# Designing a nanobody against a Weissella cibaria protein

Our target is an effector binding domain-containing protein from Weissella cibaria, possibly just one domain of it.

Target sequence: MAYTIKNMEVFTVLGIGTQLIAEQNENFYAEIARQKGAHVSNSQNALARLTKNANSDETYYVNEAVNGEMWYYVGVASDDAAASDVREIVFPAGKYLVISDQADSRAALSGQLEGQAFGQVLPNLDDFAYVGGPNAVVIKNNQSNQITGEIIIPVVAK

Starting nanobody, numbered sequentially along the chain: QVQLVESGGGLVQAGGSLRLSCTASGRTLNTYYVAWFRQAPGKEREFLATVRWGDDDTYYMDSVKGRFTISRDKGKNTVYLQMDSLKPEDTAVYYCTAIDPLSNGRVYWGQGTQVTVSS

In silico complex, binder last:
């Protein structure tokens, strides 16, 4: 599995968020996937408005812990000020683990990238560690039946 | 804290089978990924397979797909690696790992178990 450690400058995602609430039992990932899917579906109109002034045609699907709560955002990279129902999620300057893949759907791609990052790469990353911060699956806005994207995860030197 | 103990390694002839166990203690693993890695002398550590404990979602490196099977037994808090059709190049120390994406990605490692495949 190929991955890259990439230096990134600070940037901001404007995102529409929902809190993910699920018991940490055997149904946890199925329930989280259901809530994420519902949120993506419910966010399409607001996301379309955000893309008018986005810095790129990429859509960011962000996981963030906020005050011990799990939050999930759908958004775009942008320099605009956030409206009242939109969150500014700052991705700090620094090093990022980046993994790229493709799949038939957003949900399948997200599952593959997250599984590769957390199940394969991060456990074996000797020089760097994930210690928190927002992570995202990033998807180019395209119309094919093959969706390409990447996961970006901030990491720090050990 | 999660503590992992591997067992089941040993000497086996080429073509044979072996089942490794990784038993966890300390916490439930419902949000964790549990994976198997191996390292042969003079080689880099390589990923083999992972299972997402809560829903049994699995992923395999292509080189072992079809020969190796990862599974878990929730009652014993244990993850297995069933290794079939073993080859001398499978000789290595095998490690299990656990990582919880919700706990800042802290990684736990077992001490490893030796597998030796004779020709």
């Amino acid at each position: 599995m190929a991955y890259t450690i990439k230096n990134m400058e600070v940037f901001t995602v404007l995102g529409i968020g929902t809190q993910l609430i699920a018991e940490q039992n055997e149904n946890f990932y199925a329930e989280i996937a259901r809530q994420k899917g519902a949120h993506v579906s419910n966010s399409q109109n607001a996301l379309a408005r955000l893309t008018k002034n986005a810095n790129s045609d990429e859509t960011y699907y962000v996981n963030e812990a906020v005050n011990g709560e799990m939050w999930y955002y759908v958004g775009v990279a942008s320099d605009d000020a956030a409206a009242s129902d939109v969150r500014e999620i700052v991705f700090p300057a620094g090093k990022y683990l980046v993994i790229s893949d493709q799949a038939d759907s957003r949900a399948a791609l997200s599952g593959q990238l997250e599984g590769q990052a957390f199940g394969q790469v991060l456990p074996n990353l000797d020089d760097f560690a994930y210690v928190g911060g927002p992570n995202a699956v990033v998807i180019k806005n395209n119309q094919s039946n093959q969706i390409t994207g990447e996961i970006i995860i901030p990491v720090v030197a050990k | 804290q999660v503590q992992l103990v591997e067992s089941g390694g040993g000497l086996v002839q080429a073509g044979g089978s072996l089942r490794l166990s990784c038993t966890a203690s300390g916490r439930t693993l419902n949000t964790y990924y549990v994976a198997w890695f191996r390292q042969a002398p003079g080689k880099e550590r390589e990923f083999l397979a992972t299972v997402r404990w809560g829903d049994d979602d699995t992923y395999y490196m292509d080189s072992v797909k079809g020969r190796f099977t990862i599974s878990r037994d929730k009652g014993k808090n244990t993850v297995y690696l069933q290794m079939d059709s073993l080859k001398p190049e499978d000789t290595a120390v095998y490690y299990c790992t656990a990582i919880d994406p919700l706990s800042n990605g802290r990684v736990y490692w077992g001490q490893g178990t030796q597998v030796t495949v004779s020709s």

All the structures and binding changes we discuss come from computation, not from experiment.

## 1. R52L

We begin in the nanobody's CDR2, where R52 lies against target Y29. R52L is predicted to diminish binding, and the candidate cannot be placed reliably on the target. Arginine's long, flat-tipped side chain may suit an aromatic ring better than a short, branched one does.

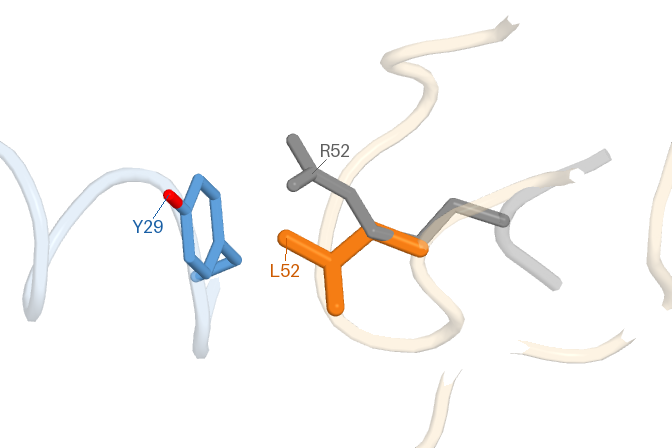
R52L beside target Y29, with the old side chain gray, the new one orange and target residues blue. Throughout, dashed lines are the polar contacts of just the one model drawn; a bond that most other predictions lack is treated as absent in the text.

## 2. L102D

In CDR3, L102 touches target F28 and M70. With L102D, the nanobody comes out behind in the prediction, with no dependable pose. Putting a charge against two hydrophobic side chains is probably costly.

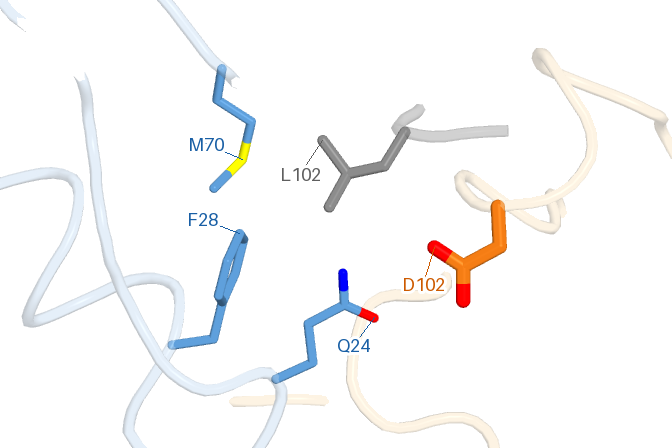
L102D laid onto the earlier pose, with target Q24, F28 and M70.

## 3. G54F

Back in CDR2, G54 only grazes target E26. G54F gives a predicted loss and an uncertain placement. The loop may need glycine's flexibility, or lack room for a ring.

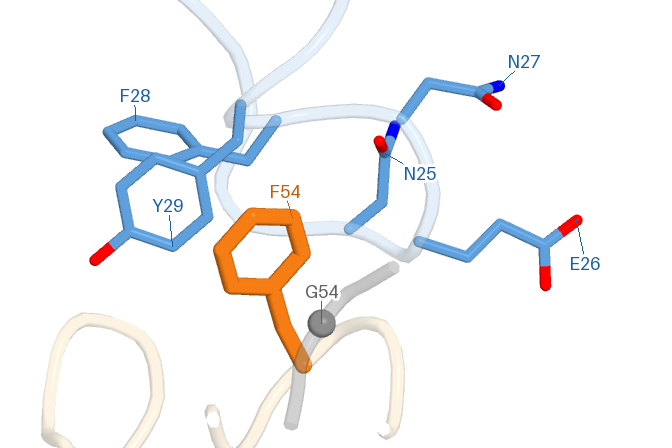
G54F beside target residues N25 through Y29.

## 4. R52N/Y59F

Now two CDR2 residues change: R52, which meets target Y29, and Y59, which brushes target M1 and Q120. This candidate is predicted to bind more weakly, and its pose is unresolved. We cannot separate the substitutions, though losing arginine again fits the first result.

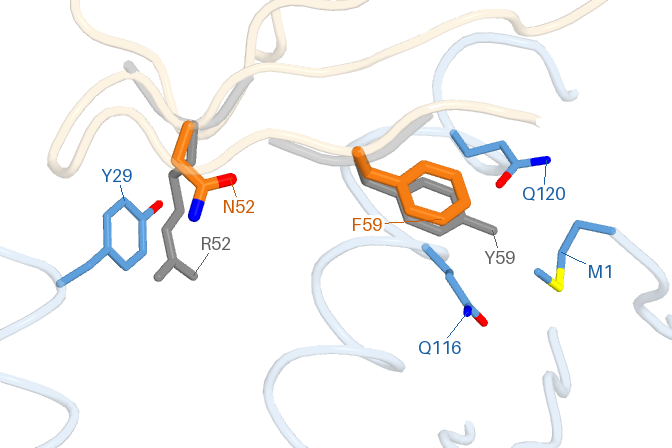
R52N/Y59F laid onto the earlier pose, with target M1, Y29, Q116 and Q120.

## 5. Y32F/D55Y

Y32 in CDR1 lightly touches target Y29, while D55 in CDR2 skims target E26 and Y29. Together, Y32F/D55Y is predicted to diminish binding. Without a trustworthy structure, we cannot tell whether the missing hydroxyl, the lost charge or the added bulk matters.

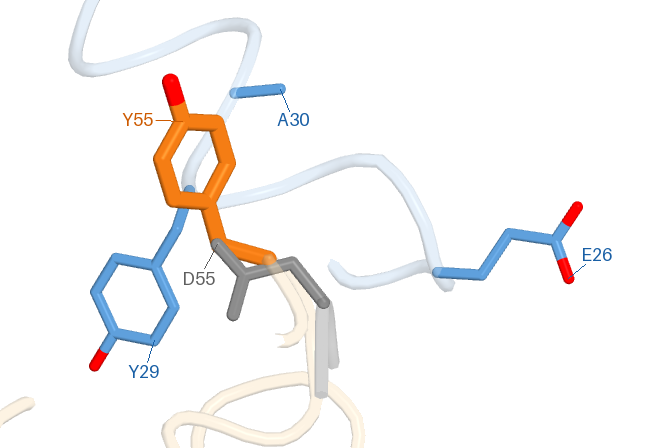
D55Y near target E26, Y29 and A30.

## 6. G54W/N104P

Here we replace G54, at the edge of target E26, and CDR3's N104, which rests on target V131. The pair comes out behind in the prediction and has no settled pose. A ring at 54 may again be unwelcome, but proline could also distort CDR3.

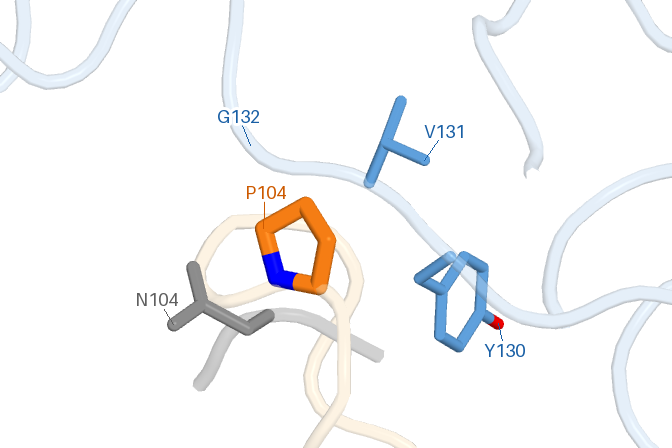
N104P near target Y130, V131 and G132.

## 7. N30L/L102F

N30 in CDR1 touches target Q24 and N25 and hydrogen-bonds to the Q24 backbone. L102 sits against target F28 and M70. N30L/L102F is predicted to boost binding greatly, and it becomes the current lead.

L30 gives up the hydrogen bond but keeps both neighbors, while F102 adds target Y29 to its contacts. More hydrophobic coverage plausibly explains the gain, though this candidate alone cannot divide the credit.

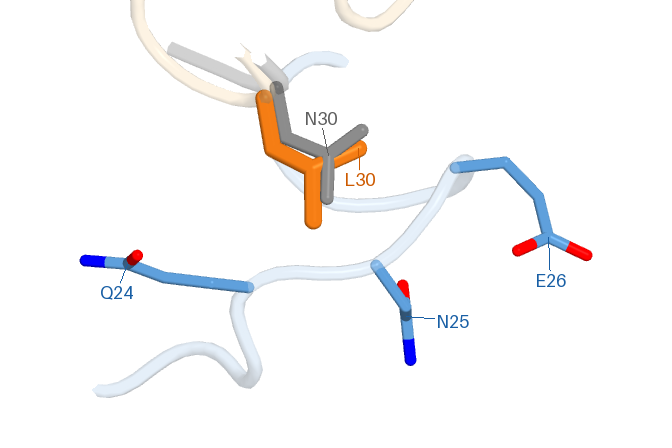
N30L beside target Q24, N25 and E26.

## 8. V107I

V107, in CDR3, leans on target P123. V107I adds just one carbon, yet the predicted loss is large and the placement becomes unreliable. Perhaps the fit against that proline leaves no spare room.

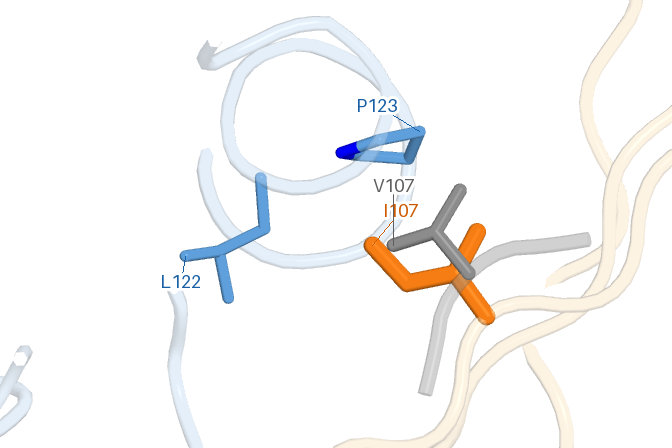
V107I beside target L122 and P123.

## 9. D55T

In the current lead, D55 rests against target Y29. D55T is predicted to bind much more weakly, with no convincing pose. Aspartate's charge or shape may help organize CDR2 against the ring.

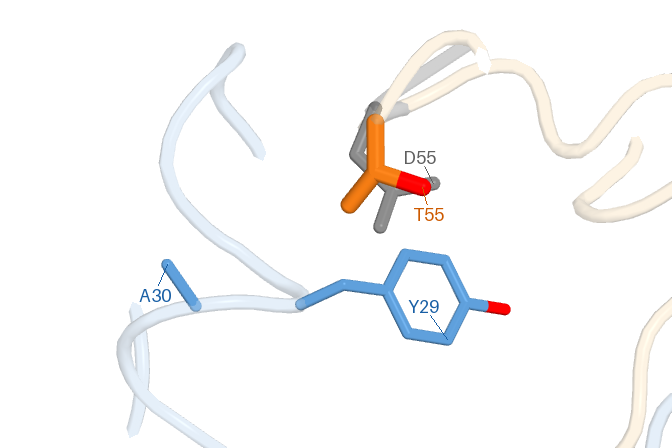
D55T laid onto the earlier pose, with target Y29 and A30.

## 10. D55S

What about serine in place of that same D55, next to target Y29? D55S comes out far behind in the prediction.

S55 makes no lasting contact. The nanobody's F102 also leaves target Y29 and picks up target L20 and N63, while its Y33 gains target E114. Since neither small, neutral replacement serves, aspartate may support the whole arrangement around target Y29.

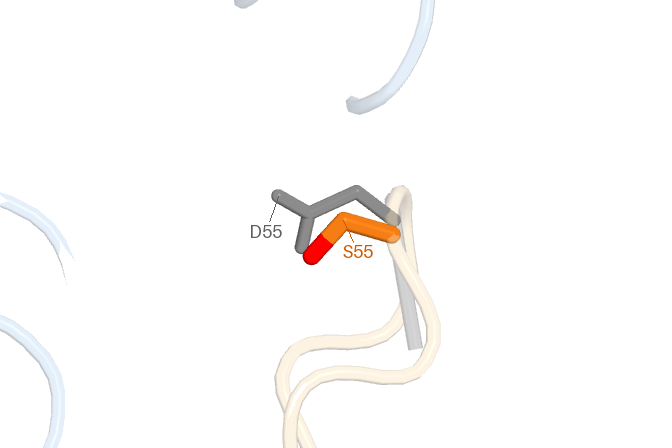
D55S, with the old binder laid onto the new pose and no target residue close enough to draw.

## 11. S103T

S103, in CDR3, makes only glancing contact with target Y130. S103T brings a predicted gain and joins the current lead. T103 touches that tyrosine just as lightly, so the contacts do not explain the result. A branched side chain might steady the loop.

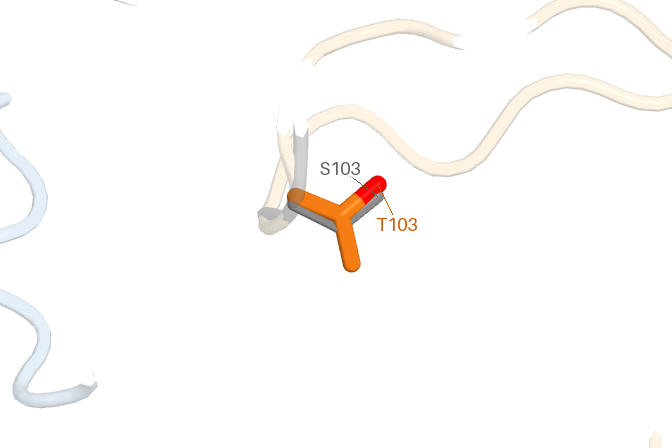
S103T, with no target residue close enough to draw.

## 12. L30N/T31S

In CDR1, L30 now contacts target Q24, N25 and F28. T31 touches target F28 and hydrogen-bonds through its backbone to target Y29. L30N/T31S is predicted to diminish binding sharply.

N30 regains its hydrogen bond to the target's Q24 backbone but misses F28, while S31 keeps threonine's contacts. The salt bridge from nanobody K74 to target E26 also disappears. Both substitutions remove nonpolar surface, which may be the cost.

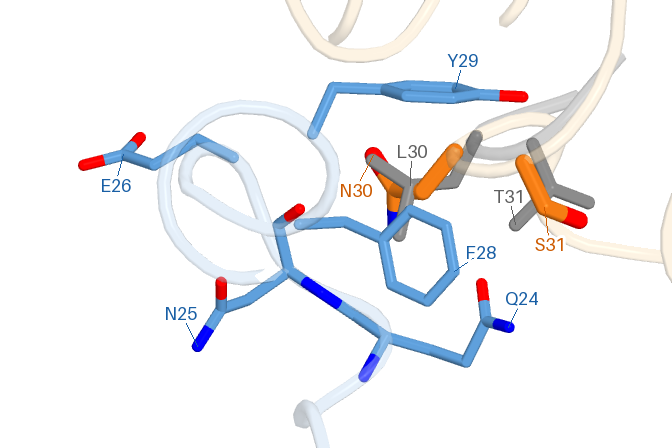
L30N/T31S with target Q24, N25, E26, F28 and Y29.

## 13. T31S

Take T31S alone, at the residue that meets target F28 and Y29. This candidate is predicted to bind more weakly than the current lead. S31 preserves the contact and the backbone hydrogen bond, but neighboring L30 loses touch with target F28. Threonine's methyl group may help seat this stretch of CDR1.

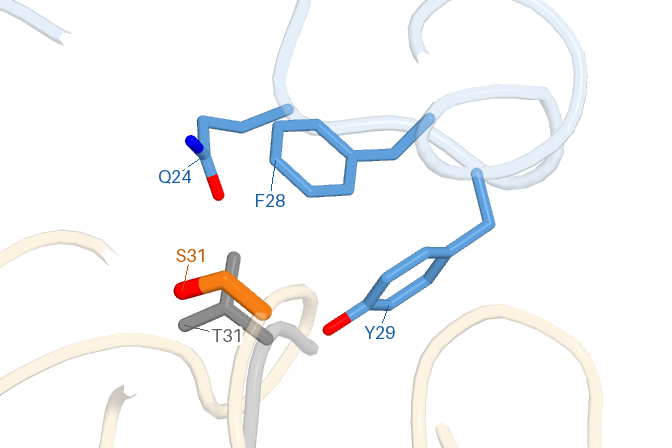
T31S beside target Q24, F28 and Y29.

## 14. L30N

Now take L30N alone, removing the leucine that touches target Q24, N25 and F28. The result is a predicted loss, smaller than that of the pair.

N30 again hydrogen-bonds to the target's Q24 backbone and misses F28. Nanobody T31 and F37 gain contacts with target Q24 and Q120, respectively, but nanobody T50 loses its hydrogen bond to the target's G119 backbone, and K74 its salt bridge. Hydrophobic contact seems worth more at 30 than a hydrogen bond, suggesting that leucine contributed to candidate 7's gain.

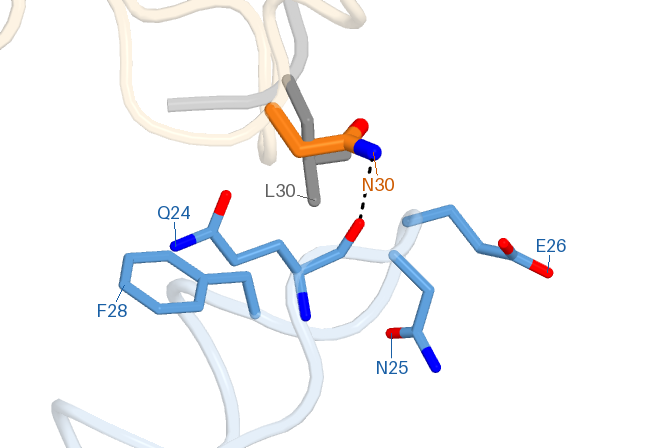
L30N with target Q24, N25, E26 and F28.

## 15. L30F

We stay with L30 and its target neighbors Q24, N25 and F28, this time trying phenylalanine. L30F comes out ahead in the prediction and becomes the current lead.

F30 keeps target Q24 and N25 and trades F28 for E26, while nanobody T31 gains target Q24. The broad ring probably covers this target loop better. The K74 salt bridge is lost here too, so it appears dispensable.

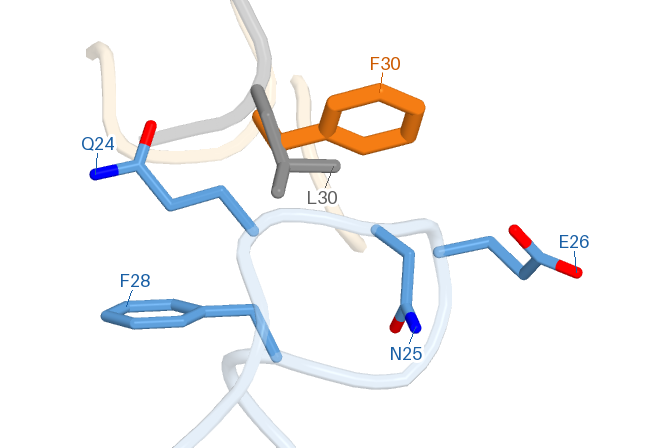
L30F with target Q24, N25, E26 and F28.

## 16. Y33A

Y33, in CDR1, lies across target G115, F118 and G119. Y33A is predicted to diminish binding greatly, and the current lead stands. A33 holds no persistent contact, and the nanobody adopts a different pose. The two target glycines likely leave a flat helical surface that a ring can cover and alanine cannot reach.

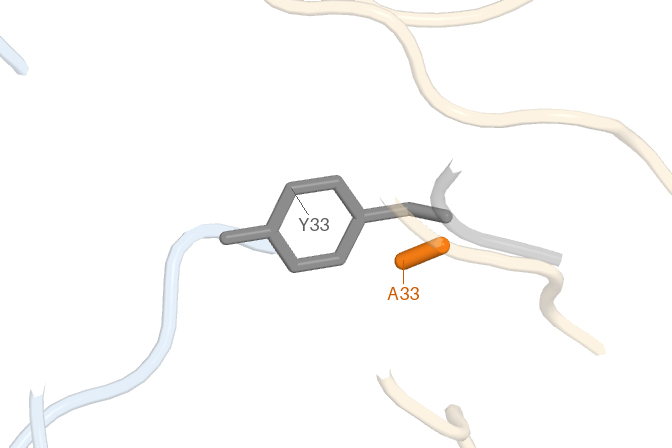
Y33A, with the old binder laid onto the new pose and no target residue close enough to draw.

## What this target wants

The best design is candidate 15, carrying N30F/L102F/S103T. It is predicted to bind far more tightly than the starting nanobody, and its modelled interface is confident.

Final sequence: QVQLVESGGGLVQAGGSLRLSCTASGRTLFTYYVAWFRQAPGKEREFLATVRWGDDDTYYMDSVKGRFTISRDKGKNTVYLQMDSLKPEDTAVYYCTAIDPFTNGRVYWGQGTQVTVSS

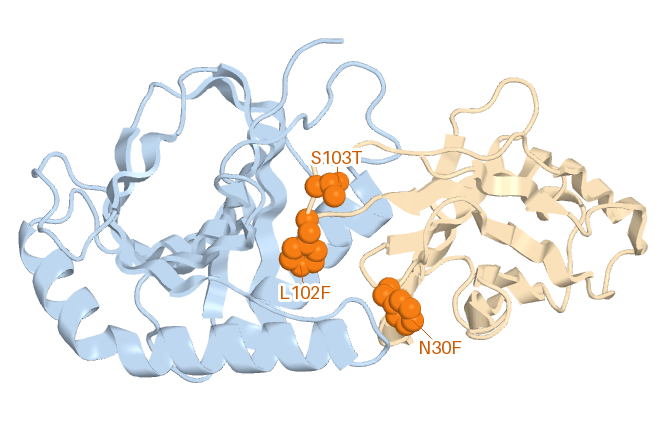
The final complex, with the target pale blue, the binder pale orange and the side chains that differ from the start as orange spheres.

The predictions favor hydrophobic coverage of the target's Q24 to Y29 stretch. Nanobody position 30 does best with phenylalanine, then leucine, then asparagine, and position 31 prefers threonine to serine. F102 spans target F28, Y29 and M70, though its benefit is never tested alone. R52 and D55 both meet target Y29 and appear worth keeping, and threonine is preferred to serine at 103.

Along the target's G115 to D126 stretch, the predictions favor keeping Y33 over the helix and the compact V107 against P123. Other nanobody residues, all untested, complete this surface: I99 and P101 against target F118, F47 against Q120, T50 at G119, F37 and T97 against P123, and R45 bonding to N124 and D126.

The predictions argue against a negative charge at 102, bulky rings at 54, small neutral residues at 55, alanine at 33 and isoleucine at 107. Added hydrophobic bulk is favored where it can lie against target surface, provided the close fits around it are preserved.